Mutating a minibinder against a RiboL-PSP-HEPN domain-containing protein

The starting design is a helical minibinder of 63 residues that rests its second and third helices against a RiboL-PSP-HEPN domain-containing protein from Gammaproteobacteria. Every structure and outcome here is a model's prediction, and none comes from an experiment.

Target sequence, possibly a single domain of the protein: MGNSEITKIPYDERTDDQKLESNWKKAKRQFEREDWSACVIRAATSAEIAANIYIRHFLQVEHDLPPNFVDALLMSANGLDGKFKRLIKPAAEHLGTWPTLKTLQKKIESLNNHRNGVAHAGKFKSKKDTKVVLEQSLAIIAALAPNEAPKLSLPFES

Starting binder sequence: MSMEEVIEKVEKAIRDGNYEEIFLELVDRYQNGDLSDEERELYKKLIDLVADAKLKQVIKRKR

Folding the sequences together gives this model.
């Protein structure tokens, strides 16, 4: 009974962690329904929300930037790849954690390629591709939003 | 506001180190304005320039 009717908060009024959980739950349902392409899109969205969580923690919480300014920065960046290169990398360099986060680069590129194949080229995705995307997305989420990641699980056994 | 006036306003903000107000204005116009293709390209460049400058300013501040 995880899907009670008490979740009536409008999506755009939800916190980032609520948005992450909602999107991941939908990705899992789409996987279970064998809706592979929709699942890929939702997993990619979830990874981007994890990037938003990282960036807000750095800029809003640690550096006291106004939330409306950070909202505008997030809207100006081009998706997960843009947020990673333009916002997360400089933050991680400042924190001394870039050598660790740099290892996400290939996963982000792979996730982006799968997502773009669905969105732009109309590519069908297999169950195998979708499993890879979910694993990559969860690894990215674990790195960027470590407090939120333990609530999330894969809809399949590795 | 003309494209020339926007450029001058951004240049002044960069010289003064006061990026927040101009950044929010640029983003609002980019998202909500009736911009020609040329205007959209200019606003995108200015948004990126101001965003990068602000991030560098934030990172350089001592905690």
């Amino acid at each position: 009974m995880g899907n009670s009717e008490i979740t009536k908060i409008p999506y755009d009024e939800r916190t980032d962690d609520q948005k992450l959980e909602s999107n991941w739950k939908k990705a899992k349902r789409q996987f279970e329904r064998e809706d592979w392409s929709a699942c890929v899109i939702r997993a990619a969205t979830s990874a981007e929300i994890a990037a938003n969580i990282y960036i807000r923690h750095f800029l809003q919480v640690e550096h006291d930037l106004p939330p409306n300014f950070v909202d505008a920065l997030l809207m100006s960046a081009n998706g997960l790849d843009g947020k990673f290169k333009r916002l997360i990398k400089p933050a991680a360099e400042h924190l001394g954690t870039w050598p660790t986060l740099k290892t996400l680069q290939k996963k982000i590129e792979s996730l982006n390629n799968h997502r773009n194949g669905v969105a732009h080229a109309g590519k069908f995705k297999s169950k195998k591709d979708t499993k890879v995307v979910l694993e990559q997305s969860l690894a990215i989420i674990a790195a960027l939003a470590p407090n939120e990641a333990p609530k999330l699980s894969l809809p399949f056994e590795s | 506001m003309s494209m020339e006036e926007v450029i001058e306003k951004v240049e002044k903000a960069i010289r003064d180190g006061n990026y927040e107000e101009i950044f929010l204005e640029l983003v609002d116009r980019y998202q909500n304005g009736d911009l020609s293709d040329e205007e959209r390209e200019l606003y995108k460049k200015l948004i990126d320039l101001v965003a990068d400058a602000k991030l560098k300013q934030v990172i350089k501040r001592k905690r």

From binder helix 2, E20, F23, L24 and V27 cover a patch formed by target P66, N68, F69, A72 and L73. On helix 3, D48 and D52 form salt bridges with target R86, while K54, L55, V58 and I59 lie along target F69, L87, P90, H63, L65 and H94. At the binder's tail, R63 pairs with target D64. All mutations are in the binder, and each design is compared with its parent, the best design so far.

The first design changes I to L at position 59, and predicted binding is essentially unchanged. On helix 3, I59 rests against target P90 and H94. Leucine keeps both and also reaches target F58, but the added contact brings no clear benefit, so the starting design remains the parent.

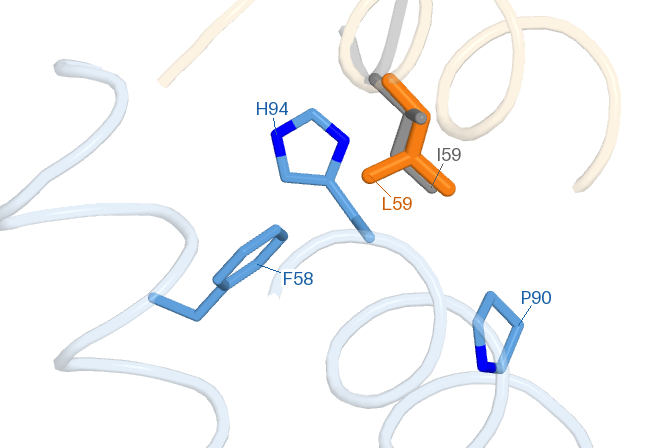
I to L at position 59 beside target F58, P90 and H94, with the old side chain gray, the new one orange and target residues blue. Here and below, any dashes link polar atoms that lie close in one sampled model; the description keeps to bonds found in a majority of the models.

D to E at position 52 is disfavored by the calculation. D52 makes a salt bridge from helix 3 to target R86, and with glutamate the binder can no longer be placed reliably. The charge is the same, which suggests that the shorter reach of aspartate matters here. D52 stays.

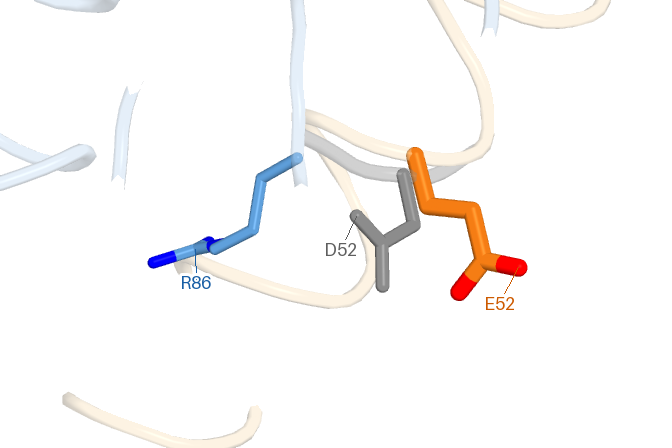
D to E at position 52, shown with target R86.

Changing K to N at position 62 makes little difference to predicted binding. K62 lies in the loop after helix 3 and has no lasting contact with the target. Asparagine only grazes target H63 and H94, and the mutation is not kept.

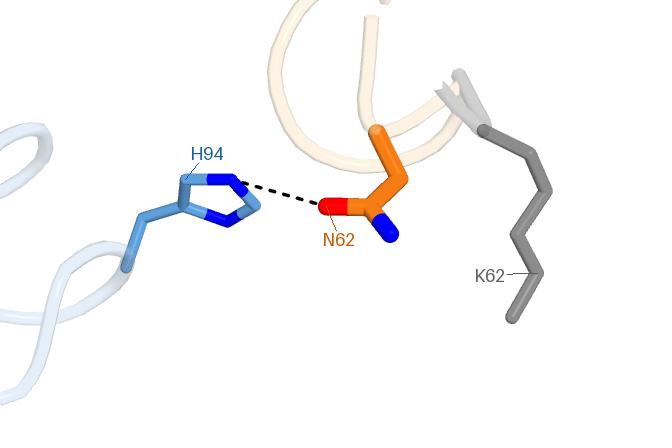
K to N at position 62, near target H94.

A to V at position 51 is predicted to diminish binding. A51, on helix 3, just brushes target L73, and the valine design has no dependable placement. A branched side chain may be too bulky for this spot, or may suit the helix less well. The parent keeps alanine.

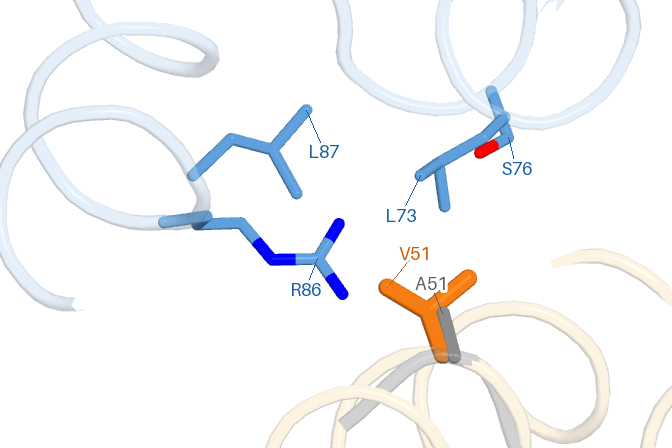
A to V at position 51 among target L73, S76, R86 and L87.

The next mutation, E to I at position 20, is predicted to boost binding greatly. Both side chains sit on helix 2 against target P66 and F69. These partners are nonpolar, so isoleucine probably covers them without the cost of drawing a charged group out of water. Elsewhere, binder K54 gains target L65, while binder L24 loses target F69 and binder V27 eases away from target A72. This design becomes the parent.

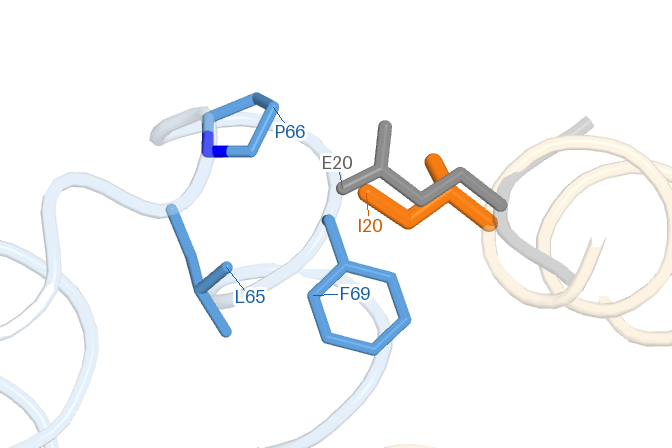
E to I at position 20, with target L65, P66 and F69.

A design combining V to G at position 6, L to I at position 55 and I to L at position 59 is disfavored by the calculation. Position 6, in helix 1, has no steady target contact either way. Position 55 keeps target L87 and trades target P90 for L59, while the leucine at binder position 59 adds target F58. Glycine could weaken helix 1, but this design cannot separate the three effects, and it is dropped.

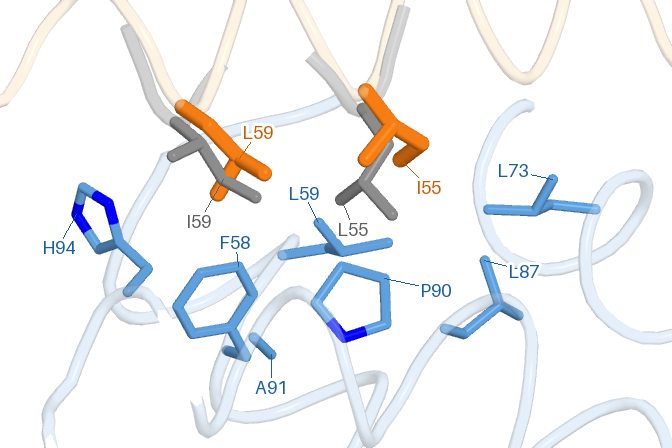
L to I at position 55 and I to L at position 59, with target residues including F58, L59, L87 and P90.

Together, L to V at position 24, D to N at position 48 and R to L at position 63 are predicted to diminish binding sharply. In the parent, L24 touches target N68, R63 no longer holds a steady contact, and D48 engages target R86 through packing, a backbone hydrogen bond and a salt bridge. The new complex is too uncertain to read. Losing the charge at 48 is a plausible cause, though it is not isolated.

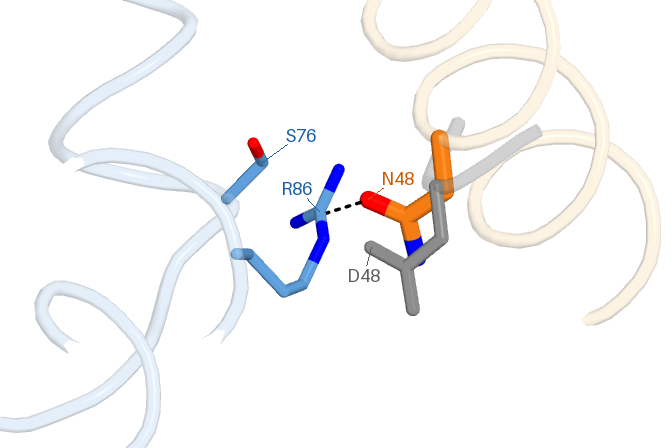
D to N at position 48, beside target S76 and R86.

The calculation disfavors L to I at position 24. On helix 2, leucine meets target N68, whereas isoleucine meets both N68 and F69, and binder V27 settles back onto target A72. These added contacts do not explain the loss. The lower helix preference of isoleucine might contribute, and L24 is retained.

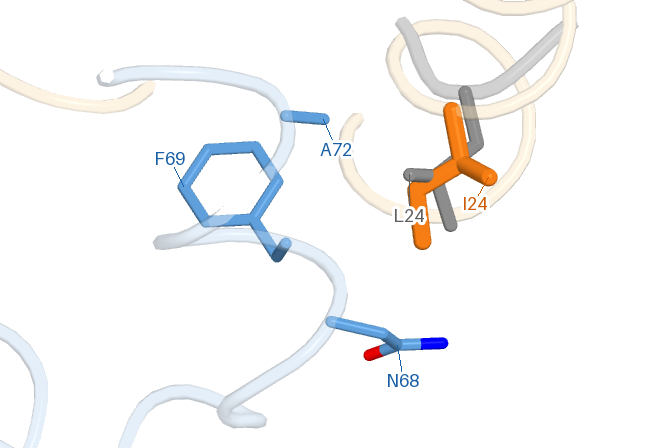
L to I at position 24, with target N68, F69 and A72.

K to N at position 62, now made on the I20 parent, is predicted to diminish binding greatly. Lysine only skims target H63, while asparagine lies against it and forms a hydrogen bond. The contacts offer no explanation for the drop, and they show that a new hydrogen bond in a model need not mean a better design. The parent stands.

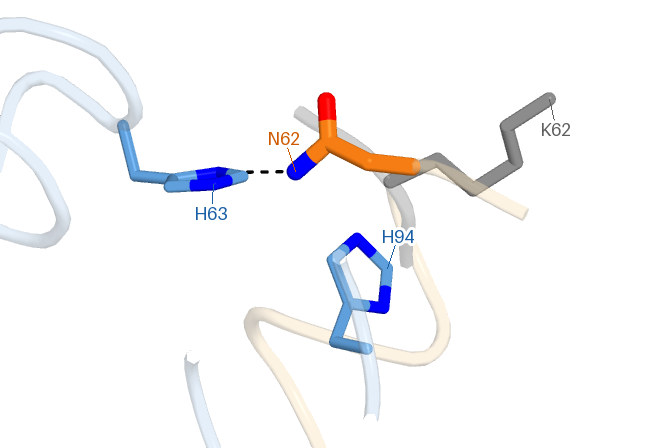
K to N at position 62, alongside target H63 and H94.

The next design carries I to M at position 20, V to T at position 27 and D to W at position 48, and the calculation strongly disfavors it. No reliable binding arrangement emerges. The mutations alter the side chain covering target P66 and F69, put a hydroxyl near target A72, and replace an acidic partner of target R86 with a large neutral ring. Any of these could contribute, and none is kept.

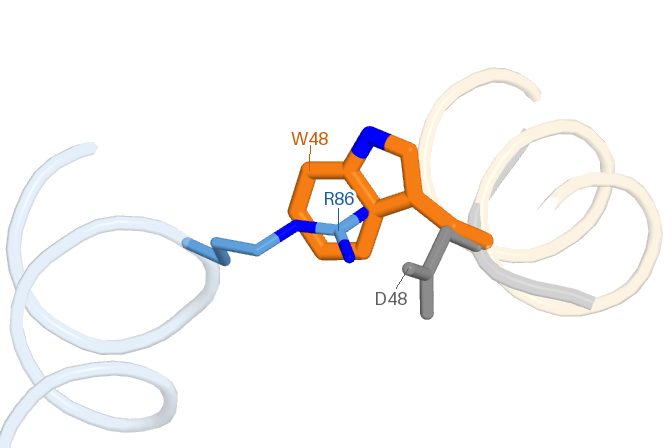
D to W at position 48 near target R86, with the variant laid onto the parent's pose.

Predicted binding diminishes with V to N at position 27, K to F at position 54 and V to W at position 58. N27 stays at the fringe of target A72, F54 keeps the lysine's contacts with target L65 and F69, and W58 adds target L59 to H63 and L65. However, binder L55 loses target L87 and P90. The larger rings may prop that part of helix 3 away from the surface. The design is set aside.

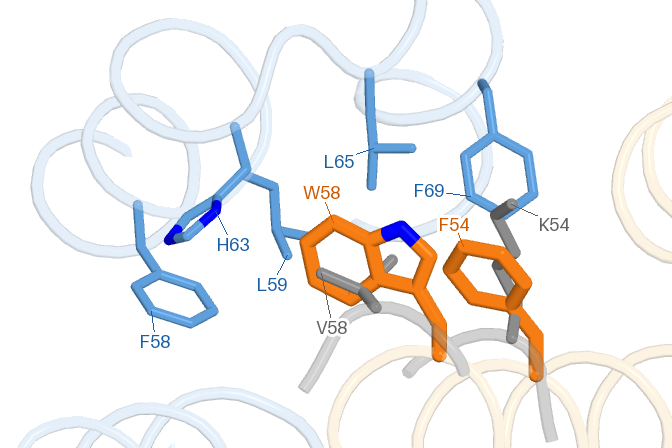
V to W at position 58 and K to F at position 54, with target F58, L59, H63, L65 and F69.

G to E at position 17, F to H at position 23 and I to L at position 59 are disfavored as a set. Loop position 17 has no steady target contact before or after. H23 keeps the phenylalanine's partners, target F69, A72 and L73, and binder L59 again adds target F58, while binder K54 and L55 lose target L65 and L87 respectively. A polar ring on a nonpolar patch is a reasonable suspect, although it is not tested alone. The parent is unchanged.

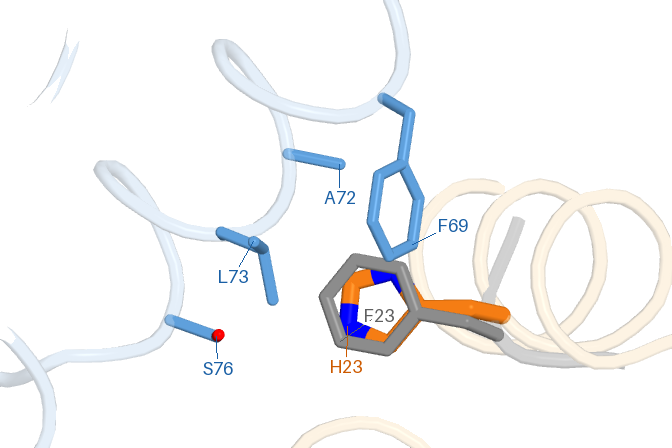
F to H at position 23, facing target F69, A72, L73 and S76.

Combining I to E at position 20, V to I at position 27 and I to L at position 59 is predicted to diminish binding by a wide margin. E20 still lies on target P66 and F69, I27 lightly brushes target A72, M75 and S76, and binder L59 adds target F58. Because the opposite exchange at position 20 is strongly favored on its own, the returning charge is the likeliest cause. I20 stays.

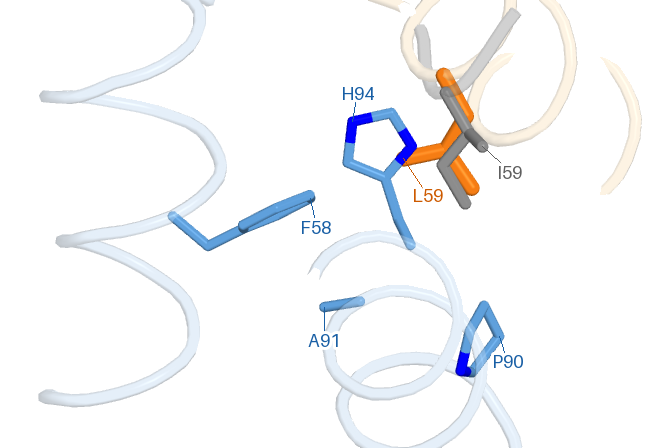
I to L at position 59, with target F58, P90, A91 and H94.

With I to V at position 20, F to L at position 23 and L to D at position 24, the design is heavily disfavored by the calculation. In the parent these helix 2 residues cover target P66, N68, F69, A72 and L73, but the variant's position on the target is uncertain. Shrinking two nonpolar side chains and adding a charge beside them may undermine that face. All three mutations are discarded.

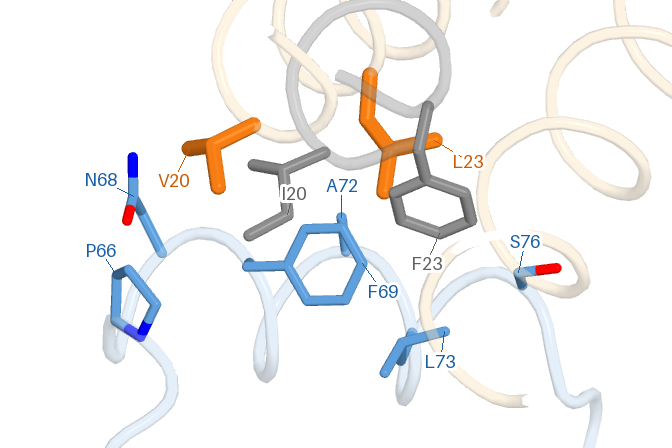
F to L at position 23 and I to V at position 20, with target residues including P66, F69, A72 and L73.

L to A at position 24, V to R at position 27 and A to G at position 51 together diminish predicted binding steeply. The original residues lie on or near target N68, A72 and L73 respectively, and the model finds no trustworthy fit for the variant. Lost packing, a bulky charge and a more flexible helix 3 are all possible reasons. The parent is retained.

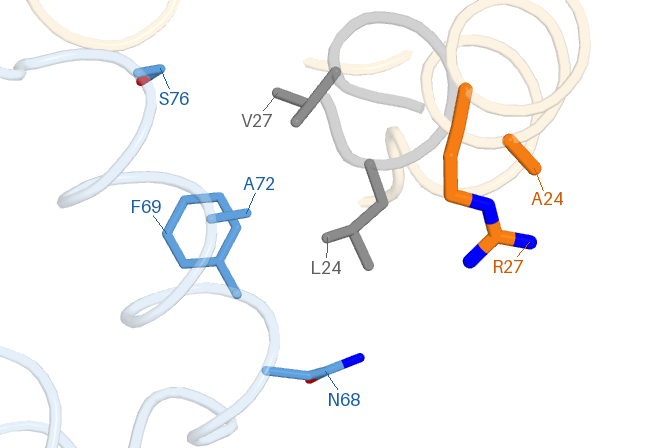
L to A at position 24 and V to R at position 27, laid onto the parent's pose near target N68, F69, A72 and S76.

Made alone on the I20 parent, I to L at position 59 leaves predicted binding about level. Leucine keeps target P90 and H94, adds target F58 and makes a backbone hydrogen bond to H94. Binder V27 regains target A72 as binder K54 loses target L65. The mutation is not adopted, but its neutrality suggests that the earlier combinations containing it suffer from their other changes.

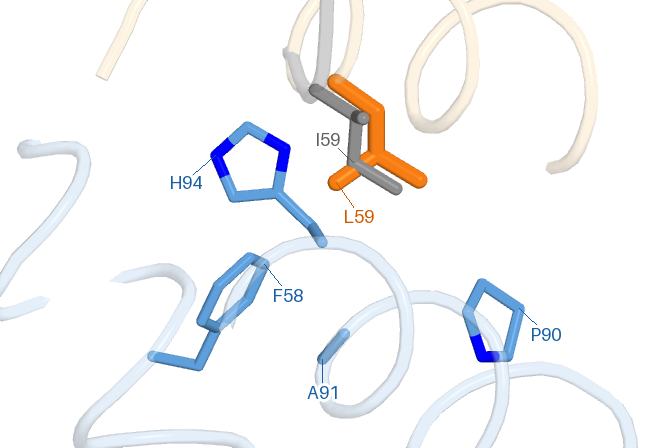
I to L at position 59, among target F58, P90, A91 and H94.

A design with G to S at position 33, L to I at position 55 and K to S at position 60 is favored by the calculation. Neither loop position 33 nor helix 3 position 60 has a steady target contact, before or after. I55 keeps target L87 and P90 and adds target L59, while binder I59 gains target F58. Fuller nonpolar packing may account for the gain, but no single mutation can be credited. All three pass into the new parent.

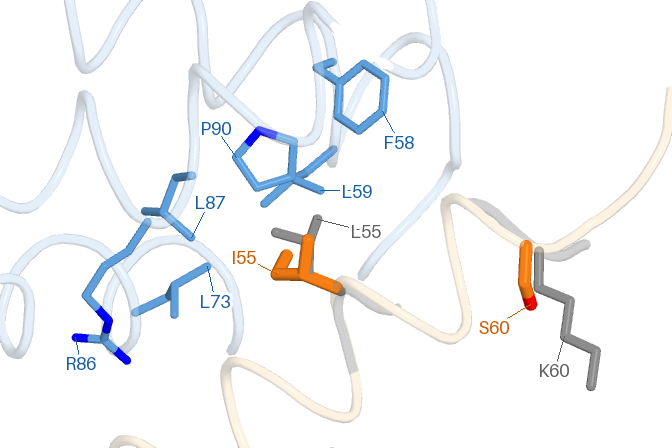
L to I at position 55 and K to S at position 60, with target residues including F58, L59, L87 and P90.

On this parent, K to N at position 62 has no appreciable effect on predicted binding. Neither side chain holds a contact with the target, and K62 stays. The mutation is thus neutral on two parents and strongly disfavored on another, so its effect may depend on the surrounding sequence.

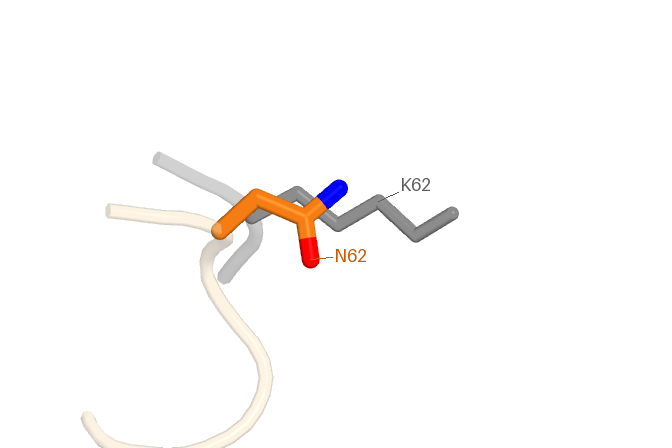
K to N at position 62, with no target residue close enough to draw.

V to G at position 6, by itself, is predicted to diminish binding. Neither residue has a steady target contact, so the interface does not explain the result. Glycine may destabilize helix 1 or remove packing within the binder, which would also fit the earlier combination containing it. V6 is kept.

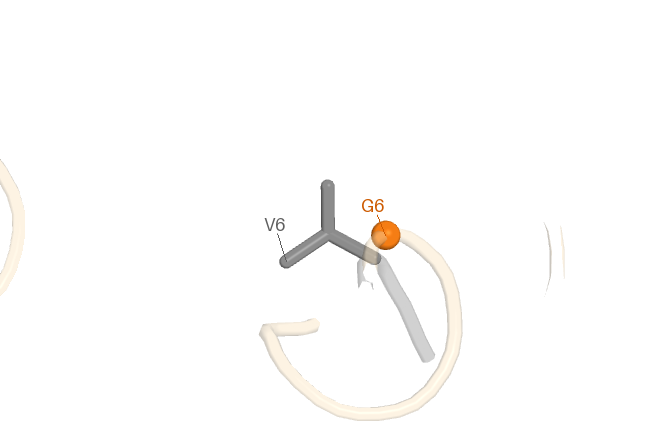
V to G at position 6, with no target residue within drawing range.

The best design overall carries E to I at position 20, G to S at position 33, L to I at position 55 and K to S at position 60. The calculation favors it strongly over the start, and its interface is modelled with confidence.

Final binder sequence: MSMEEVIEKVEKAIRDGNYIEIFLELVDRYQNSDLSDEERELYKKLIDLVADAKIKQVISRKR

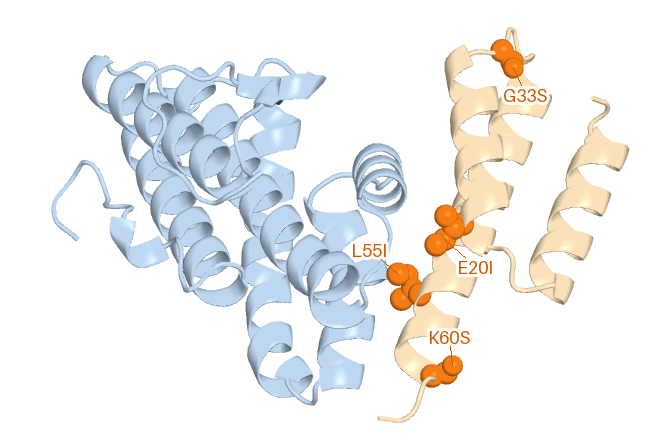
The whole final complex, with the target pale blue, the binder pale orange and side chains that differ from the start as orange spheres.

Against this target, the predictions favor nonpolar cover for the patch around P66, F69, A72 and L73. The clearest preference is for isoleucine over glutamate at binder position 20. Beside it, the best design keeps an aromatic F23, whose replacements appear only in combinations, and L24, which is preferred to isoleucine next to target N68.

On binder helix 3, the predictions favor keeping the acidic D48 and D52 facing target R86, with aspartate preferred to glutamate at 52, and a small alanine at 51. Binder K54 lies along target L65 and F69, and the medium-sized nonpolar I55, V58 and I59 cover target F58, L59, H63, L65, L87, P90 and H94. Leucine serves about equally well at binder position 59.

The calculations argue against glutamate at binder position 20, valine at 51 and glycine at 6, and they find no benefit in asparagine at 62. Less directly, they discourage polar replacements on the helix 2 face and large rings at 54 and 58. Throughout, matching side-chain chemistry and size to the target surface is a better guide to predicted binding than simply adding contacts.